# Design review: a minibinder against a bacterial DUF1844 domain-containing protein

Target, DUF1844 domain-containing protein: MPRSLDFATFVLSLATSAQVHLGAIPSPATEEIEKNLPLAGQTIDILGILQEKTKGNLSQQEERLLTSVLYDLRMMFVDAKE

Starting binder: MSKSERMKLKIRRFFRLMVRHVLIAFADDDDEDGGETEEERRRRMESYLSMVREQYLVWLRLAA

Backbone model:
């Protein structure tokens, strides 16, 4: 039986996906680094939508996790553009 | 450095960053909103760190 899915693990999974698309880690499907900046941006935007839609409804830990993940991913996205 | 070694460094940096995000989320400050005991909070943090470590091991094998 898998550990129950919760918001924190969902956020970490999306962060991992964004990192794959940013080219920070290899794609699990191809086992190679494959940048896809439009998809990285889309994944980061999804996290931003989650932040907005969950405002006022997150635990302190959930809010801190989402905030720190979004900040780092956005910085990495800017750096990845050059 | 070889392509595999560069890839392992990238994977290590990424998962160290993921660990940092979990630690920031559980930073030692007042947590009165959840009703969690200190032991429950610690177990929850350790569960997330365990998941991150399992993911790291998977990605590390891909880089081998």
């Amino acid at each position: 039986m898998p550990r129950s899915l919760d918001f924190a693990t969902f956020v970490l999974s999306l962060a991992t996906s964004a990192q794959v698309h940013l080219g920070a880690i290899p794609s699990p499907a191809t086992e190679e680094i494959e940048k896809n900046l439009p998809l990285a941006g889309q994944t980061i935007d999804i996290l931003g939508i989650l932040q907005e839609k969950t405002k006022g409804n997150l635990s302190q830990q959930e809010e801190r996790l989402l905030t720190s993940v979004l900040y780092d991913l956005r910085m990495m996205f800017v750096d990845a553009k050059e | 450095m070889s392509k595999s070694e560069r890839m392992k460094l990238k994977i290590r940096r990424f998962f160290r960053l993921m660990v940092r995000h979990v630690l920031i989320a559980f930073a030692d400050d007042d947590d009165e909103d959840g009703g969690e005991t200190e032991e429950e909070r610690r177990r929850r943090m350790e569960s997330y760190l365990s998941m991150v470590r399992e993911q790291y091991l998977v990605w590390l094998r891909l880089a081998a």

All structures and effects on binding described here come from computation, not experiment.

## p.Asp29Asn and p.Asp33Asn

Two binder loop residues lose their charge: Asp29, which grazes target Arg64, and Asp33, which grazes target Ser59 and Gln60. Together, the changes leave predicted affinity about the same, and the starting binder remains the best design so far. The variant cannot be placed reliably on the target, so its contacts offer no explanation.

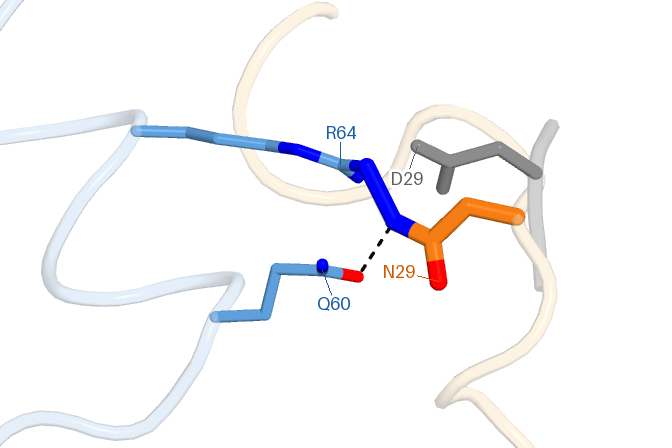
The p.Asp29Asn change near target Gln60 and Arg64, with the old side chain gray, the new one orange and target residues blue. The close-ups each come from a single predicted structure, whose polar contacts are dashed; only those that persist from model to model count as bonds in the text.

## p.His21Tyr and p.Ala25Leu

In the binder's first helix, His21 hydrogen-bonds to target Ser68 and Asp72 and touches Val69, while binder Ala25 rests against target Gln61 and Leu65. With tyrosine and leucine in their places, predicted affinity rises, and both changes carry forward.

Tyr21 keeps the Asp72 hydrogen bond, loses the one to Ser68, and reaches target Leu12 and Leu65. Leu25 adds target Ala8. The larger side chains probably cover this nonpolar patch more fully, though neither can be credited alone.

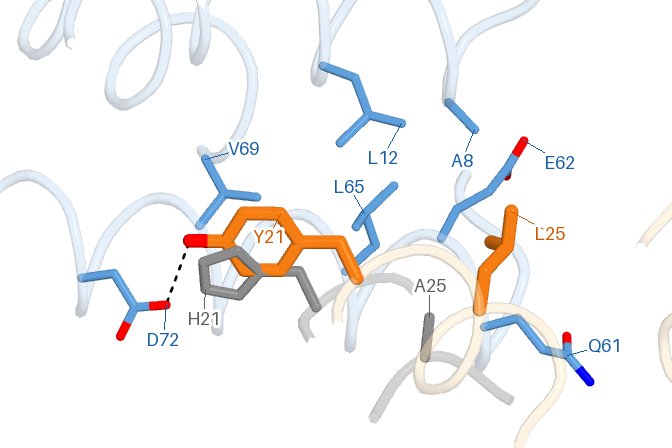
The p.His21Tyr and p.Ala25Leu changes beside target Ala8, Leu12, Leu65 and Asp72.

## p.Trp59Leu

Trp59, in the binder's second helix, lies against target loop residues Ile25, Pro26 and Pro28. The p.Trp59Leu variant shows better predicted binding and becomes the best design so far.

Leucine keeps the Ile25 and Pro26 contacts. Binder Leu62 shifts from target Pro28 to Pro26, binder Tyr48 gains target Leu12, and binder Met51 loses target Thr9. A smaller side chain may let the helix settle more comfortably against the loop.

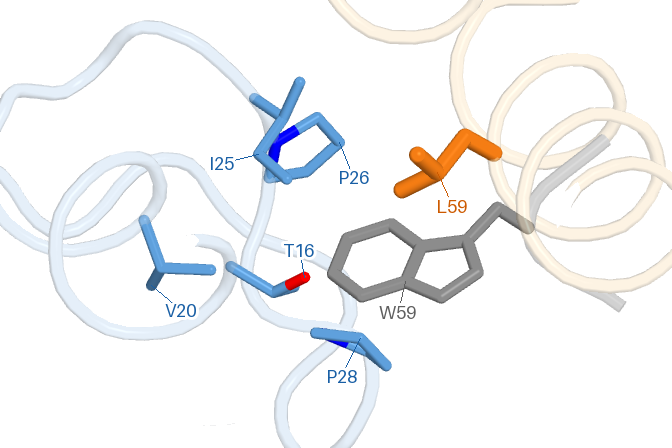
The p.Trp59Leu change beside target Ile25, Pro26 and Pro28.

## p.Leu25Gln

Glutamine replaces binder Leu25, which contacts target Ala8, Gln61 and Leu65. Relative to the best design so far, predicted affinity decreases sharply, so leucine stays. Glutamine reaches the same residues, which suggests a problem of chemistry: its amide would shed water to sit against alanine and leucine side chains that offer no hydrogen bonds.

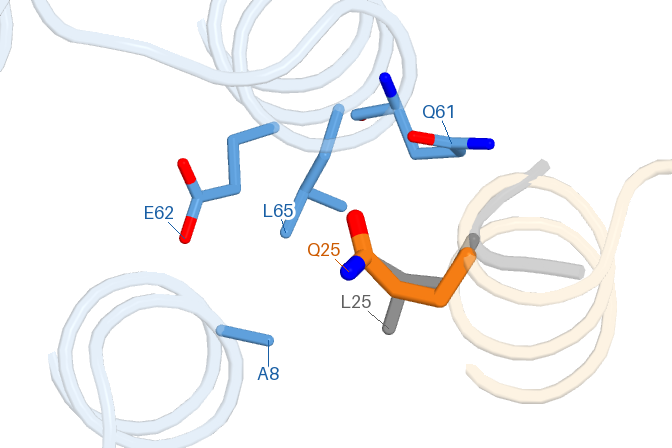
The p.Leu25Gln change among target Ala8, Gln61 and Leu65.

## p.Leu25Pro and p.Asp31Ala

Proline replaces binder Leu25 against target Ala8, Gln61 and Leu65, and alanine replaces binder Asp31, a loop residue with no lasting target contact. The pair badly hurts predicted binding and is dropped. No dependable bound structure emerges. Proline lacks a backbone amide hydrogen and may distort the helix, but its effect is not isolated.

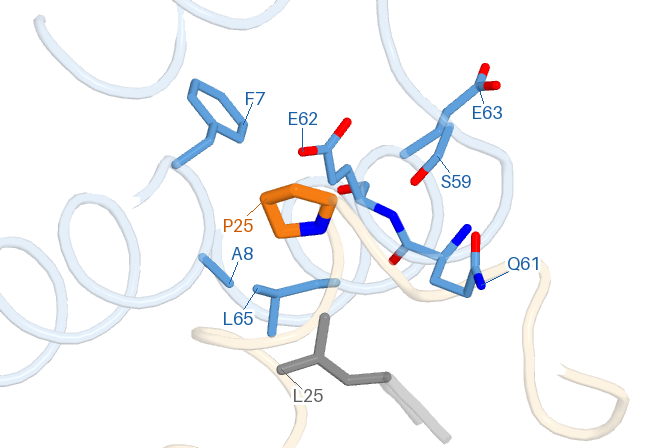
The p.Leu25Pro change, overlaid on the earlier design's pose, near target Ala8, Gln61 and Leu65.

## p.Met7Phe

Met7, early in the binder's first helix, touches target Pro26 and Ile33. The predicted consequence of p.Met7Phe for complex formation is a large loss, and methionine stays. Phenylalanine holds only Ile33, and binder Leu62 also loses target Pro26. A rigid ring may fit this loop less well than a flexible chain.

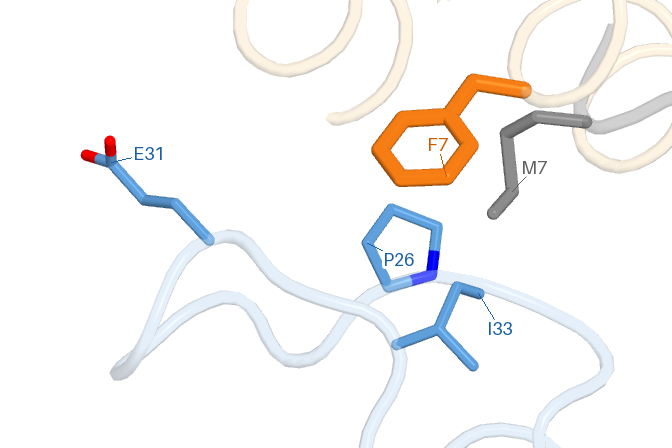
The p.Met7Phe change beside target Pro26, Glu31 and Ile33.

## p.Tyr48Met

Tyr48, in the binder's second helix, hydrogen-bonds to target Asp6 and lies against Ala8 and Leu12. Putting methionine here lowers predicted affinity, so tyrosine stays. Methionine trades those contacts for target Leu5, while binder Met7 loses target Ile33. Hydrophobic character alone apparently cannot replace the ring and its hydroxyl.

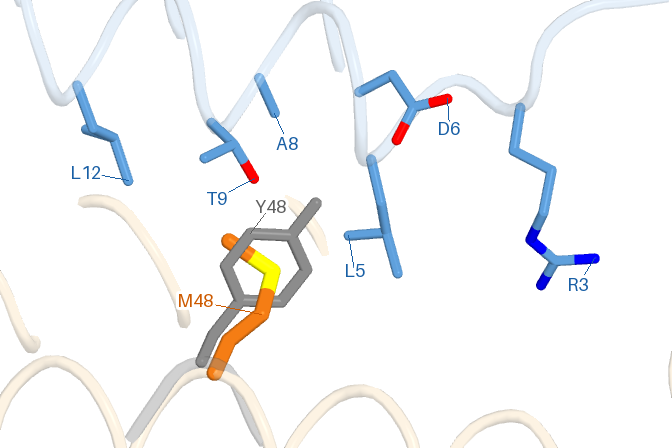
The p.Tyr48Met change near target Leu5, Asp6, Ala8 and Leu12.

## p.Met7Trp

Tryptophan replaces binder Met7 beside target Pro26 and Ile33. With this change, predicted affinity falls steeply, and methionine is kept. Tryptophan retains both contacts and adds target Ile25, so lost contacts cannot explain the result. Taken with phenylalanine, it suggests that the site accommodates aromatic bulk poorly.

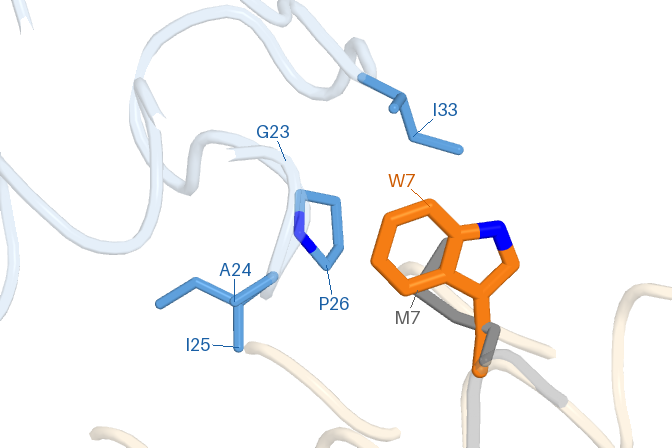
The p.Met7Trp change beside target Ile25, Pro26 and Ile33.

## p.Ile24Gln

Ile24, in the binder's first helix, leans on target Arg64 and Leu65. The p.Ile24Gln variant shows poorer predicted binding and is set aside. Glutamine exchanges that packing for hydrogen bonds to target Ser68 and the Arg64 backbone. Such bonds compete with water and may not repay the lost nonpolar contact.

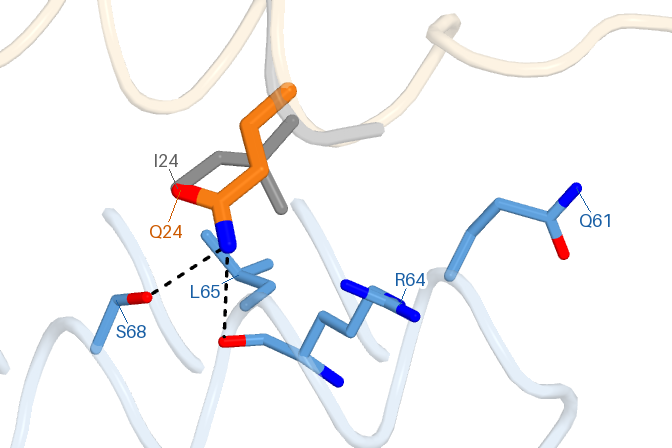
The p.Ile24Gln change near target Arg64, Leu65 and Ser68.

## p.Leu62Ile

Leu62, near the end of the binder's second helix, contacts target Pro26 and Glu31. Following p.Leu62Ile, predicted affinity increases, making this the best design so far. Isoleucine has the same partners, so the contacts do not explain the gain. Branching closer to the backbone may give a snugger fit.

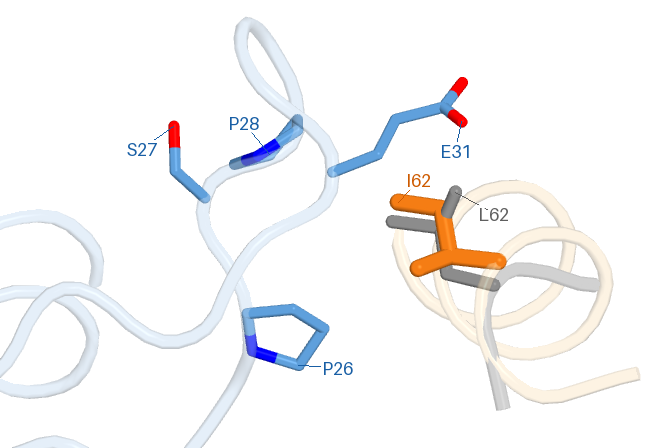
The p.Leu62Ile change beside target Pro26, Pro28 and Glu31.

## p.Tyr21Phe and p.Asp28His

Binder Tyr21 touches target Leu12, Leu65, Ser68 and Val69 and hydrogen-bonds to Asp72. Binder loop residue Asp28 only brushes target Gln60, Gln61 and Arg64. Changing them to phenylalanine and histidine is roughly neutral for predicted binding, and neither change is kept.

Phe21 preserves the ring's packing without the hydrogen bond, and His28 finds no stable partner. Binder Leu17 and Leu25 pick up target Asp72 and Leu65, respectively. The ring seems to matter more than the hydroxyl, although the changes could offset each other.

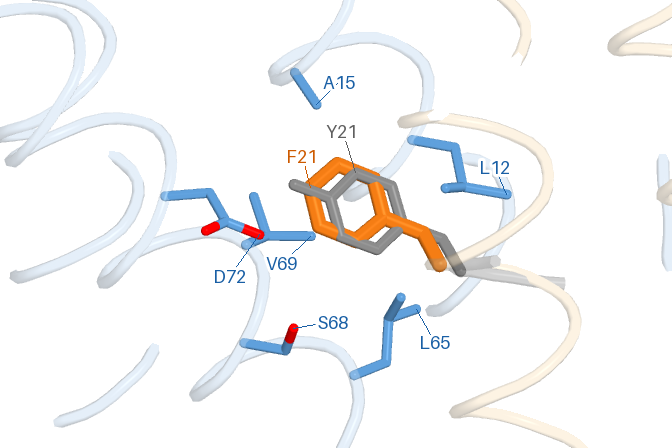
The p.Tyr21Phe change among target Leu12, Leu65, Val69 and Asp72.

## p.Arg16Pro and p.Leu25Tyr

In the binder's first helix, Arg16 has no persistent target contact, while Leu25 meets target Ala8 and Gln61. For complex formation, proline and tyrosine at these positions mean a predicted loss, and both are dropped.

Pro16 stays clear of the target, while Tyr25 adds target Glu62 and Leu65. Binder Lys3 gains a salt bridge to target Glu32, and binder Lys10 engages target Gly23 and Ala24. The added contacts do not account for the loss; a mid-helix proline, crowding by tyrosine, or both might.

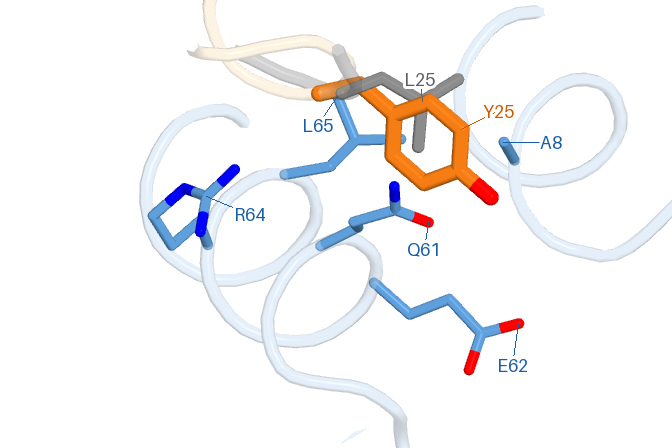
The p.Leu25Tyr change among target Ala8, Gln61, Glu62 and Leu65.

## p.Tyr48Asn

Asparagine replaces binder Tyr48, which hydrogen-bonds to target Asp6 and touches Ala8. This greatly lowers predicted affinity, and tyrosine stays. Asn48 merely skims target Thr9, and binder Tyr21 loses its packing against target Asp72. As with methionine, the likely cost is losing a side chain that both covers Ala8 and reaches Asp6.

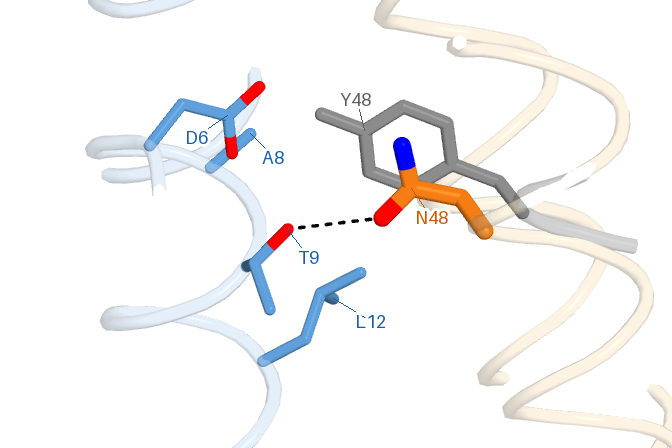
The p.Tyr48Asn change near target Asp6, Ala8 and Thr9.

## p.Ile24Trp and p.Ile62Phe

Binder Ile24 rests on target Arg64, and binder Ile62 on target Pro26 and Glu31. When both become aromatic, predicted affinity falls sharply, so the isoleucines remain. The modelled complex is too uncertain to assign contacts. Either ring could be too bulky for its site.

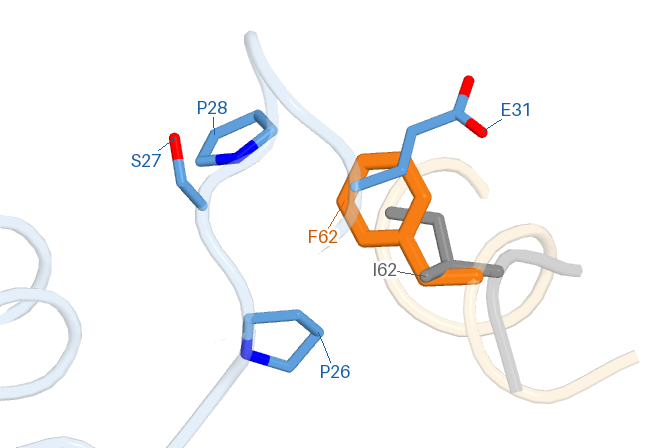
The p.Ile62Phe change near target Pro26, Pro28 and Glu31.

## p.Leu59Trp

Tryptophan returns in place of binder Leu59, which touches target Ile25 and Pro26. The variant shows poorer predicted binding, and leucine stays.

Trp59 adds target Thr16 and Pro28, binder Lys3 pairs with target Glu32, and the backbone of binder Ala27 hydrogen-bonds to target Arg64. Leucine is thus favored with either leucine or isoleucine at binder position 62, suggesting that fit matters more here than reach.

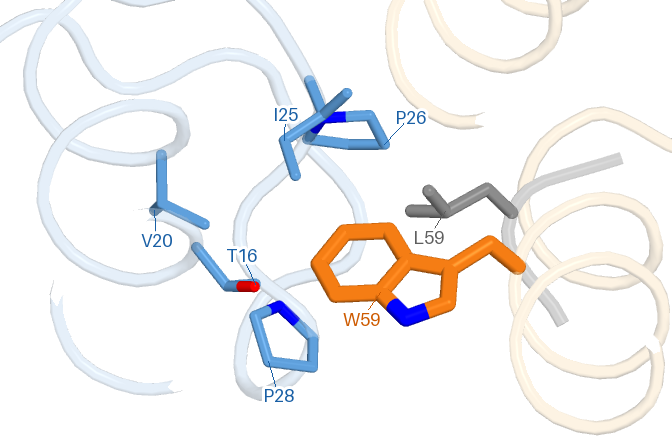
The p.Leu59Trp change beside target Thr16, Ile25, Pro26 and Pro28.

## p.Ile24Phe and p.Ile62Glu

Phenylalanine replaces binder Ile24 against target Arg64, and glutamate replaces binder Ile62 against target Pro26 and Glu31. Predicted affinity decreases greatly from the best design so far, and neither change is kept. No trustworthy placement is obtained. Repulsion from target Glu31 and crowding at binder position 24 are both plausible, but cannot be separated.

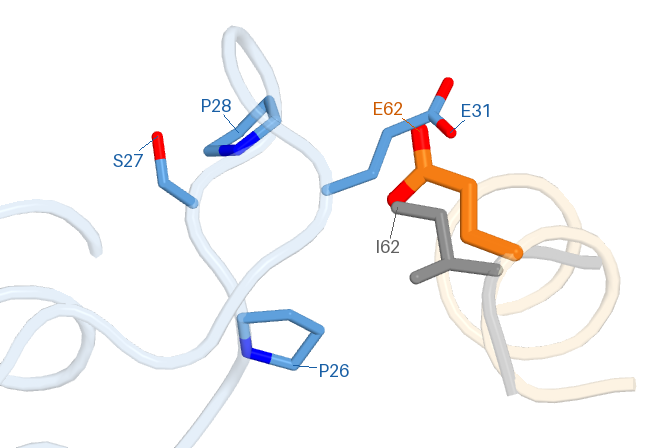
The p.Ile62Glu change near target Pro26, Pro28 and Glu31.

## Combining p.His21Tyr, p.Ala25Leu, p.Trp59Leu and p.Leu62Ile

The best design overall carries these four changes. It is predicted to bind far better than the starting binder, and its interface is modelled with confidence.

Final binder: MSKSERMKLKIRRFFRLMVRYVLILFADDDDEDGGETEEERRRRMESYLSMVREQYLVLLRIAA

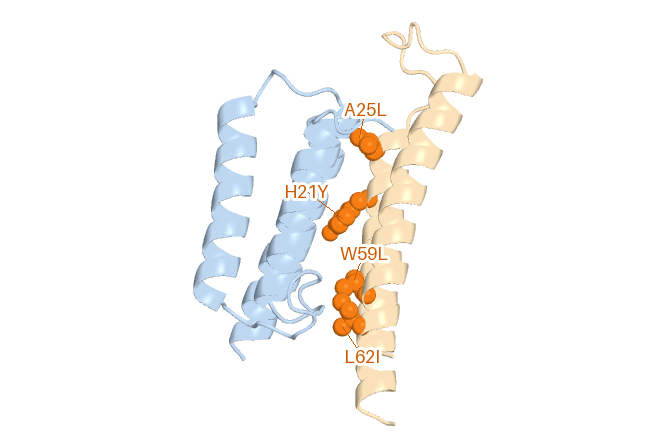
The final complex, with the target pale blue, the binder pale orange and the side chains that differ from the start as orange spheres.

## What this target wants from a binder

Against the target's helices, the predictions favor an aromatic ring at binder position 21, isoleucine at 24 and leucine at 25, together covering target Ala8, Leu12 and the helical face from Gln61 to Asp72. They also favor tyrosine at binder position 48, where it hydrogen-bonds to target Asp6.

Around target Pro26, they favor medium-sized aliphatic side chains: binder Met7, Leu59 and Ile62. Binder Ile11, Phe14, Met18 and Ser47 also contact the target, and binder Arg20 forms a salt bridge with target Asp72, but no variant tests these positions.

The predictions disfavor aromatic bulk at binder position 7, tryptophan at 59, glutamine at 24 or 25, and methionine or asparagine at 48. Prolines in the first helix, aromatics at 24, 25 or 62, and glutamate at 62 also look risky, though that evidence comes only from paired changes.